# Reading mutations at an antibody interface with a methylthiotransferase domain

The target is the MTTase N-terminal domain of a probable threonylcarbamoyladenosine tRNA methylthiotransferase from Pyrococcus horikoshii.

Target sequence: VKVYIENYGCARNRADGEIMAALLYLSGHEIVESPEESEIVVVNSCAVKDPTERKIARRIRELLDNGKKVIVTGCLPHVNPDVIDERVSAILGVKSIDRIVQAVEYAMR

Starting antibody Fv: VH: QVQLVQSGAEVKKPGASVKVSCKAFGYTSDFPPIHWVRQAPGQGLEWVGWIILISGIKRYAQKFQGRVTMTRDTSISTAYMELSRLRSDDTAVYYCARYDKEGGKESVSWGQGTMVTVSS VL: DIQMTQSPSSVSASVGDRVTIACQASQYIRDLLNWYQQRPGKAPQLLIYKASTLQSGVPSRFSGSGSGTDFTLTINSLQPEDFATYYCQQRYNQRYTFGGGTKLEIK

Predicted structure:
Amino acid sequence: VKVYIENYGCARNRADGEIMAALLYLSGHEIVESPEESEIVVVNSCAVKDPTERKIARRIRELLDNGKKVIVTGCLPHVNPDVIDERVSAILGVKSIDRIVQAVEYAMR
Amino acid sequence: QVQLVQSGAEVKKPGASVKVSCKAFGYTSDFPPIHWVRQAPGQGLEWVGWIILISGIKRYAQKFQGRVTMTRDTSISTAYMELSRLRSDDTAVYYCARYDKEGGKESVSWGQGTMVTVSS
Amino acid sequence: DIQMTQSPSSVSASVGDRVTIACQASQYIRDLLNWYQQRPGKAPQLLIYKASTLQSGVPSRFSGSGSGTDFTLTINSLQPEDFATYYCQQRYNQRYTFGGGTKLEIK
Repeated sequence: VKVYIENYGCARNRADGEIMAALLYLSGHEIVESPEESEIVVVNSCAVKDPTERKIARRIRELLDNGKKVIVTGCLPHVNPDVIDERVSAILGVKSIDRIVQAVEYAMR
Repeated sequence: QVQLVQSGAEVKKPGASVKVSCKAFGYTSDFPPIHWVRQAPGQGLEWVGWIILISGIKRYAQKFQGRVTMTRDTSISTAYMELSRLRSDDTAVYYCARYDKEGGKESVSWGQGTMVTVSS
Repeated sequence: DIQMTQSPSSVSASVGDRVTIACQASQYIRDLLNWYQQRPGKAPQLLIYKASTLQSGVPSRFSGSGSGTDFTLTINSLQPEDFATYYCQQRYNQRYTFGGGTKLEIK
């Protein structure tokens, strides 16, 4: 599966994105360089506050409206899951990013 | 098929707490949320909250914020709902439900319900 | 929170009748509305999701319509097994508010 990882925020959050990319690569999935090339977008966010939270929520809706499958990871689900569009395929927290391969496989079913 | 099995009926006194369990059986994933919904005798359905087993991410209805705690144990595919400072109007059947969107199709699996009776 | 108002609260009807149940949201919810049937002593069962999509195994006499704030459930040619309580539920904001229910009774 072609996966794009879209990271928002700090160095720790970008490091988590690299870990997920490595797990997906080792499992036979392809990490692509743009959302247009992908089937799935992983939106990975750091701890957020308005207006950054609203920017990420809008981006998730745009991706879904464009027919992409979306997995949301990171801090946003812990802080305010209310803003995450219901159409998102899976939600992972900061301590469950090691399950990204299973989440991608679930989303593609 | 997914099957949800809940713990047995409880009788409690006002002021006590109750913890209801909901165990998932079958070929399941831990990504869909497990919801808790209650129904007082002769009354409508009332959403209590949800928890995602894999992450522990949760949301409670405002009415229950401060009295409800939802937890899970992923090793046994079980969700828990604990309601504290019980009152007589907490007497209800408490259901768990798993909302799944696999393949773009929604499905909802319900537990059998757990009767919680709060009486002096 | 998003309030869901169902009407009527109860309805009496005969086998073969057409029944319409309304559900109104206090704010825009797109098409993210579910309908449930609950028979006495049983857990609810999903009938319709996304306002108009029938759940697998649900008879075609059930239909749903609406978007935004105003939604309806219609049962054409009512059957004996359709006498139950019906609930709408919104799913727009990750908070799953139910309507108050509509009890459908045999006349």

The site includes a largely nonpolar surface around target I91, L92, A103 and Y106, a patch formed by P77, H78 and P81, the acidic residues D82, D85 and E86, and the arginines R87, R99 and R109. Binder residues are marked VH or VL, and unmarked residues belong to the target. Numbering is sequential along each chain.

All structures and outcomes here come from computational prediction, so real binding may differ. Each candidate is built on the reference, the best design so far, which is initially the starting Fv.

## VH I57L

What is the expected affinity change for VH I57L?

Result: A large decrease. VH I57, in CDR-H2, rests against target P77 and H78. With leucine there, the complex has no reliable predicted arrangement. Leucine is just as large and similarly nonpolar but branches farther from the backbone, which suggests that shape matters here. The reference keeps isoleucine.

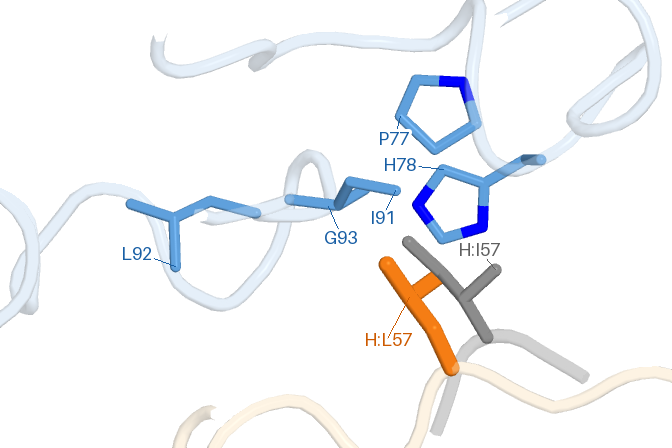
VH I57L is shown with the old side chain in gray, the new one in orange, and target P77, H78, I91, L92 and G93 in blue. Throughout, dashed lines are the polar contacts of just the one model drawn; a bond that most other predictions lack is treated as absent in the text.

## VH I57G

Could VH I57G boost binding to the target?

Result: No, predicted binding falls sharply. The antibody again cannot be placed with confidence. Glycine removes the side chain that meets target P77 and H78 and may also loosen the loop. Together with the leucine candidate, this points to a need for isoleucine's particular bulk. The mutation is dropped.

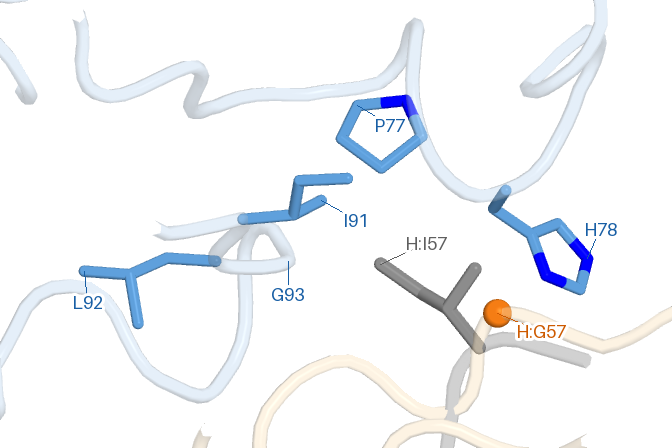
VH I57G is shown with target P77, H78, I91, L92 and G93.

## VH I52F

Does VH I52F bring about stronger binding than the reference has?

Result: No, modelled binding weakens greatly. VH I52, also in CDR-H2, makes a nonpolar contact with target I91. Phenylalanine yields no dependable structure to inspect, but a rigid ring is plausibly too big for this space. The reference is unchanged.

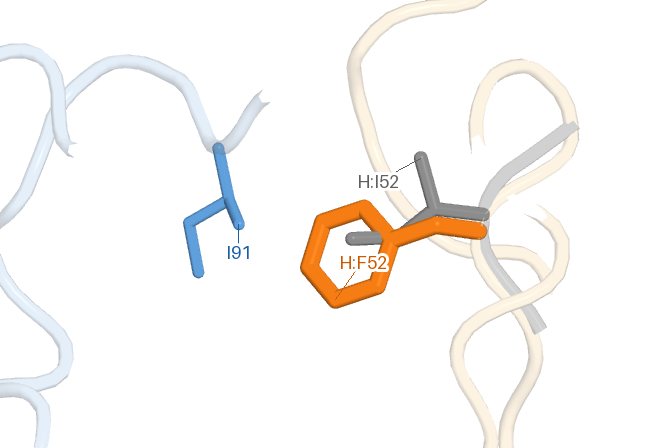
VH I52F is shown with target I91.

## VH S55D and VH K58T

Would VH S55D with VH K58T be a gain or a loss for binding?

Result: A predicted gain. In CDR-H2, VH S55 only grazes target I91, G93 and S96, whereas aspartate hydrogen-bonds to the G93 backbone. Neighbouring VH I54 also gains contact with S96. VH position 58 just brushes P81 as either lysine or threonine.

A carboxylate is a good acceptor for a backbone NH, making aspartate a plausible explanation, but the two mutations are not tested apart. Both enter the new reference.

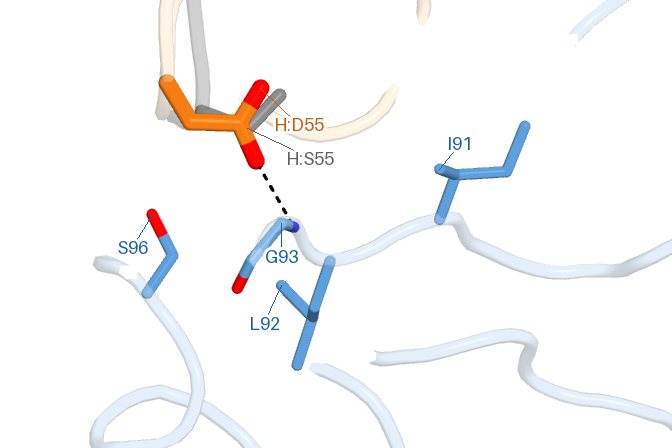
VH S55D is shown with target I91, L92, G93 and S96.

## VL Y92F

Is the VL Y92F candidate a better binder than the reference?

Result: No, they are predicted to be on par. VL Y92, in CDR-L3, has only a glancing contact with target E86, and phenylalanine has no consistent partner. VL Y96 settles against E86 while VH I54 loses S96. The tyrosine hydroxyl appears to contribute little, and the reference stands.

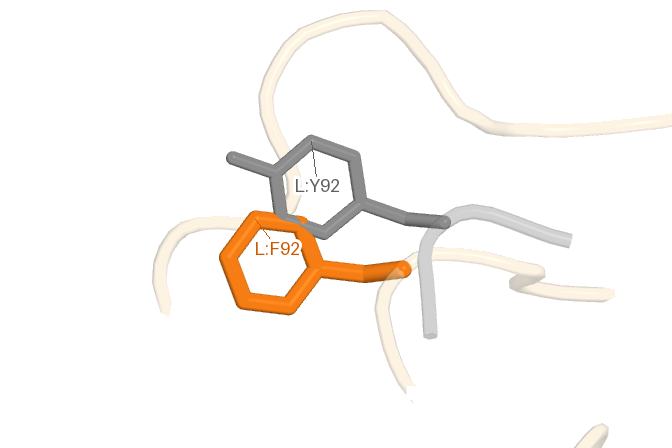
VL Y92F is shown, with no target residue close enough to draw.

## VH D100S

How does VH D100S change affinity for the target?

Result: It is expected to leave affinity about the same. VH D100, in CDR-H3, hydrogen-bonds to target Y106, which serine scarcely reaches. Meanwhile, VH E102 shifts its packing from R109 to Y106, VL R30 gains a salt bridge with D65, and VL R95 packs against D82. These adjustments may offset the lost bond. Aspartate stays.

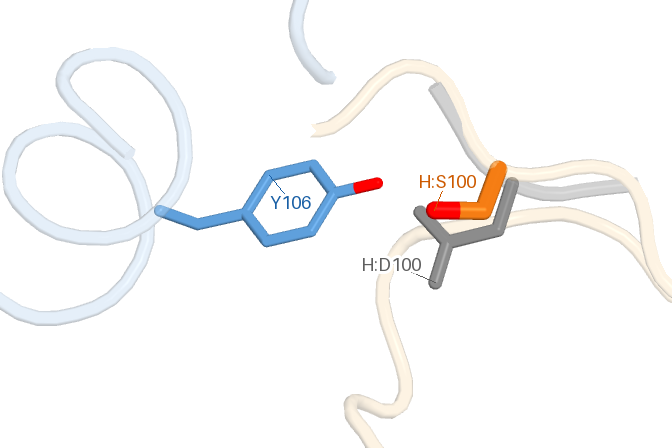
VH D100S is shown with target Y106.

## VH F31Y and VH G104A

What affinity change is expected from VH F31Y with VH G104A?

Result: A large decrease. VH F31, in CDR-H1, nestles among target A90, L92, Q102, A103 and Y106, while VH G104, in CDR-H3, skims R109. The candidate has no trustworthy bound structure. An added hydroxyl could be costly to bury in that mostly nonpolar pocket, or alanine could disfavor a loop shape that glycine allows. Either or both could be responsible, and neither is kept.

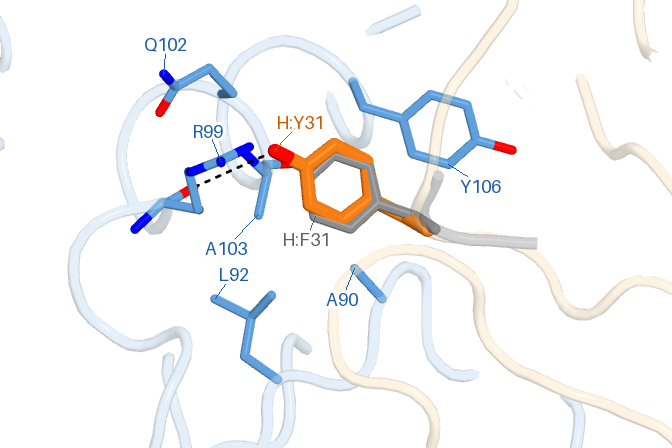
VH F31Y is shown with target A90, L92, R99, Q102, A103 and Y106.

## VH P33K

Could VH P33K strengthen the antibody's hold on the target?

Result: Yes, it is predicted to boost binding. Neither proline nor lysine at this CDR-H1 position contacts the target consistently. Elsewhere, VH I54 gains packing against target L92, VH D100 gains it against Y106, and VL R30 forms a salt bridge with D65, while VH F31 loses A90.

The benefit therefore looks indirect: removing proline's backbone constraint may let the loops settle differently. VH K33 joins the reference.

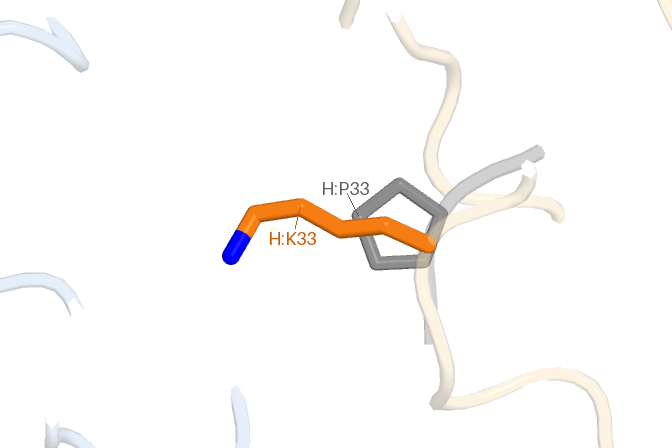
VH P33K is shown, with no target residue near enough to draw.

## VH Y27H and VL Y96E

Do VH Y27H and VL Y96E together produce stronger binding?

Result: No, computed binding roughly matches the reference. VH Y27, in CDR-H1, both packs against and hydrogen-bonds to target R109, and histidine loses these contacts. VL Y96, in CDR-L3, engages E86 in the same two ways, whereas glutamate puts a like charge beside it. VH D100 also lets go of Y106.

In possible compensation, VH K33 forms a salt bridge with E86, VL Q94 hydrogen-bonds to it, and VL R95 packs against D82. Neither mutation is carried forward.

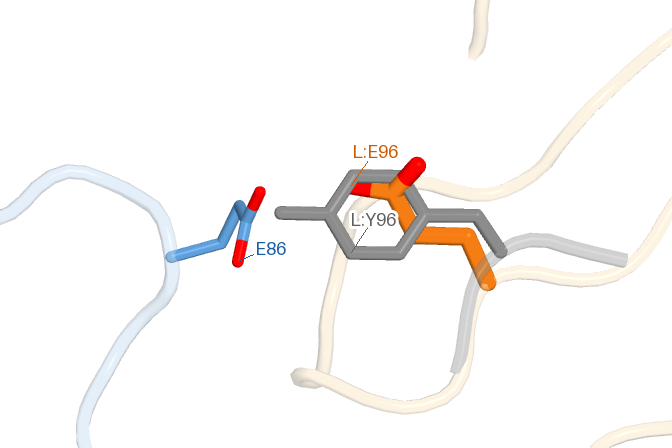
VL Y96E is shown with target E86.

## VH S29N

Would VH S29N be a gain or a loss?

Result: Neither, according to the prediction. In the reference, VH S29 of CDR-H1 makes only slight contact with target Y106. The longer asparagine lies against that ring, but VH P32 ceases to, so one contact seems to replace another. Serine is retained.

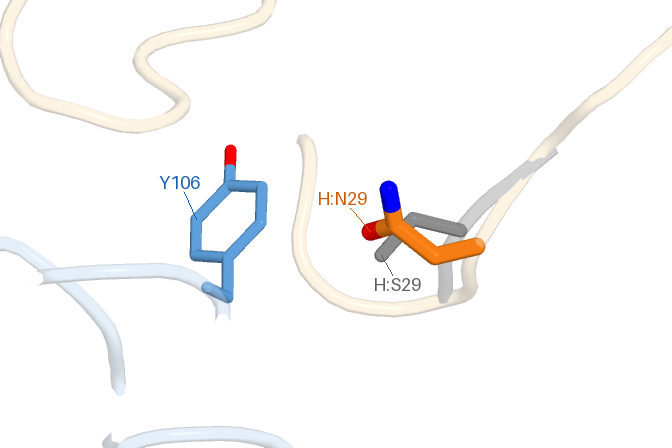
VH S29N is shown with target Y106.

## VL R91Y

Does the VL R91Y candidate make a better binder than the reference?

Result: No, the two are modelled as about equal. VL R91, in CDR-L3, packs against target E86 and forms a salt bridge with it. Tyrosine preserves only the packing, and VH Y27 loses its hydrogen bond to R109. However, E86 gains a salt bridge from VH K33 and a hydrogen bond from VL Q94, which may cover for the missing arginine. The reference keeps VL R91.

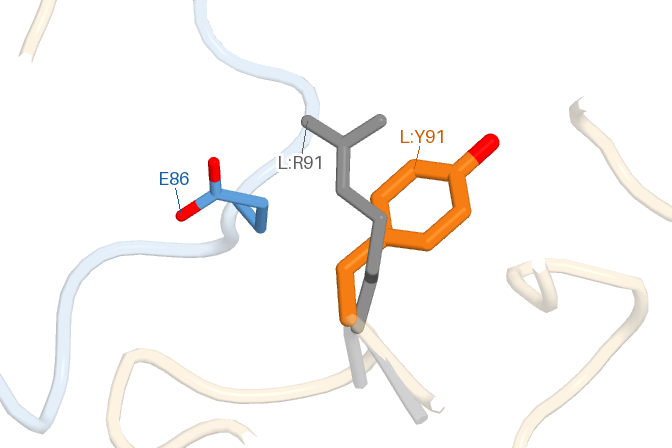
VL R91Y is shown with target E86.

## VH D55Q

How does VH D55Q change affinity?

Result: It lowers predicted affinity greatly. VH D55 hydrogen-bonds to target S96 and the G93 backbone. Glutamine keeps both bonds, adds one to the S96 backbone, and presses against H78, G93 and K95. Elsewhere, VH D100 loses its bond and packing with Y106, and VL R30 switches from D65 to D85.

The richer local contacts do not explain the loss. Perhaps the longer, neutral side chain displaces the antibody, or aspartate's charge matters in itself. Aspartate remains.

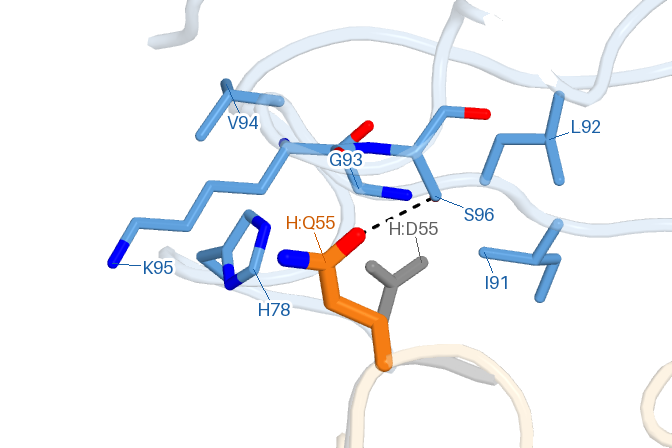
VH D55Q is shown with target H78, I91, L92, G93, V94, K95 and S96.

## VH K101T and VL R91F

What is the expected affinity change for VH K101T with VL R91F?

Result: A decrease. In this reference, VH K101 of CDR-H3 lightly touches target R87, Y106 and R109, while threonine bonds to R109 through its own backbone. VL F91 keeps the packing against E86 but cannot form the salt bridge.

As with VL R91Y, VH K33 and VL Q94 engage E86, and VH Y27 loses its bond to R109. This time VH D30 also loses its salt bridge with R99 and VL L32 leaves R87, although VL R30 pairs with D85. The tolerated tyrosine casts some suspicion on VH K101T, but neither mutation is tested alone. Both are discarded.

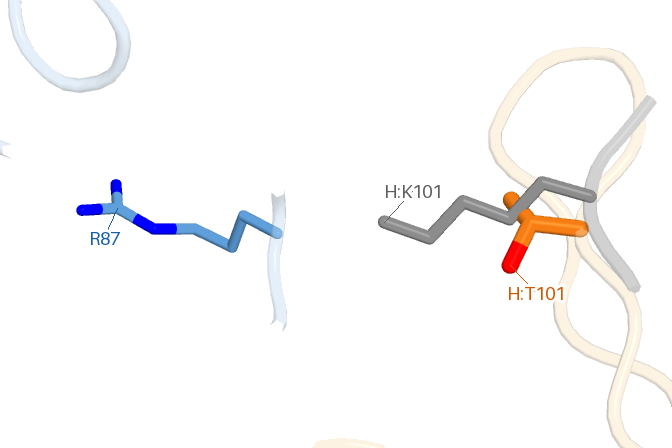
VH K101T is shown with target R87.

## VH D30A

Could VH D30A boost binding?

Result: No, it is predicted to reduce binding. VH D30, in CDR-H1, forms a salt bridge with target R99, while the small, neutral alanine finds no lasting partner. Packing of VH I54 against S96 and of VH D100 against Y106 also disappears. The charge pair probably helps seat this part of the interface, and the reference retains it.

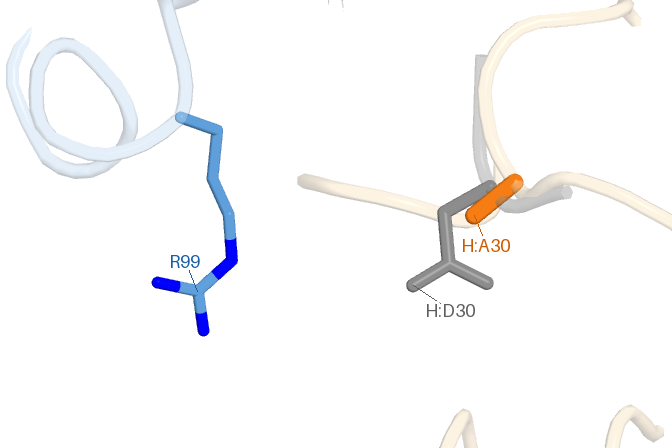
VH D30A is shown with target R99.

## VL Y92D

Does VL Y92D bring about stronger binding than the reference has?

Result: Yes, stronger binding is predicted. Tyrosine only brushes target E86, and aspartate has no persistent target contact. The visible change is that VL R30 moves its salt bridge from D65 to D85.

That switch also occurs with VH D55Q, so the contacts alone do not explain the gain. Since phenylalanine makes little difference at this position, smaller size or negative charge may help indirectly. VL D92 is adopted.

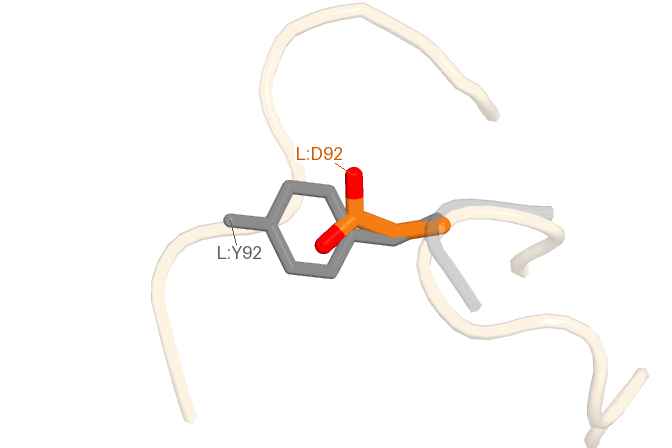
VL Y92D is shown, with no target residue close enough to draw.

## The resulting design

The best design combines VH P33K, VH S55D, VH K58T and VL Y92D. It has a confidently modelled interface and is predicted to bind far better than the starting Fv.

Final sequence: VH: QVQLVQSGAEVKKPGASVKVSCKAFGYTSDFPKIHWVRQAPGQGLEWVGWIILIDGITRYAQKFQGRVTMTRDTSISTAYMELSRLRSDDTAVYYCARYDKEGGKESVSWGQGTMVTVSS VL: DIQMTQSPSSVSASVGDRVTIACQASQYIRDLLNWYQQRPGKAPQLLIYKASTLQSGVPSRFSGSGSGTDFTLTINSLQPEDFATYYCQQRDNQRYTFGGGTKLEIK

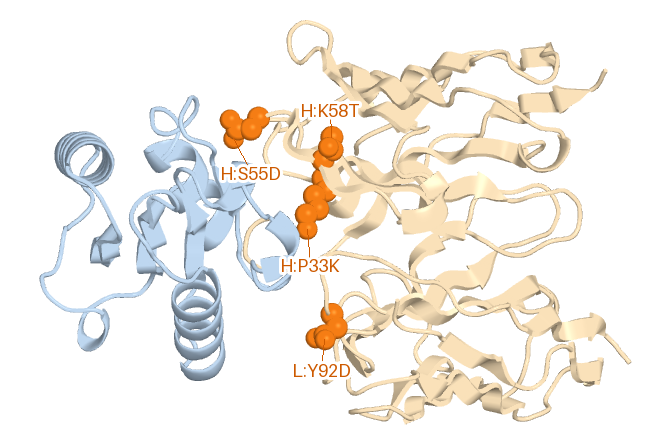
The whole final complex is shown with the target in pale blue, the binder in pale orange, and side chains that differ from the start as orange spheres.

## What this target wants from a binder

The predictions favor a closely fitted nonpolar core: VH F31 among target L92, Q102, A103 and Y106, VH I52 against I91, VH I54 against L92, and VH I57 against P77, H78 and P81. Beside it they favor short acidic side chains, with VH D55 bonding to G93 and S96 and VH D30 pairing with R99.

Target D82 and E86 are met by the basic residues VH R59, VH K101, VL R91 and VL R95. The contacts around E86 seem more forgiving, probably because neighbours can step in. Lysine at VH 33 and aspartate at VL 92 are favored too, although neither steadily touches the target in the final design.

The predictions argue against reshaping or removing the VH I57 side chain, placing a ring at VH 52, using glutamine at VH 55, or stripping the carboxylate from VH 30. They also disfavor VH F31Y paired with VH G104A, and VH K101T paired with VL R91F. Across these candidates, preserving the fit of the VH core appears to count for more than adding contacts.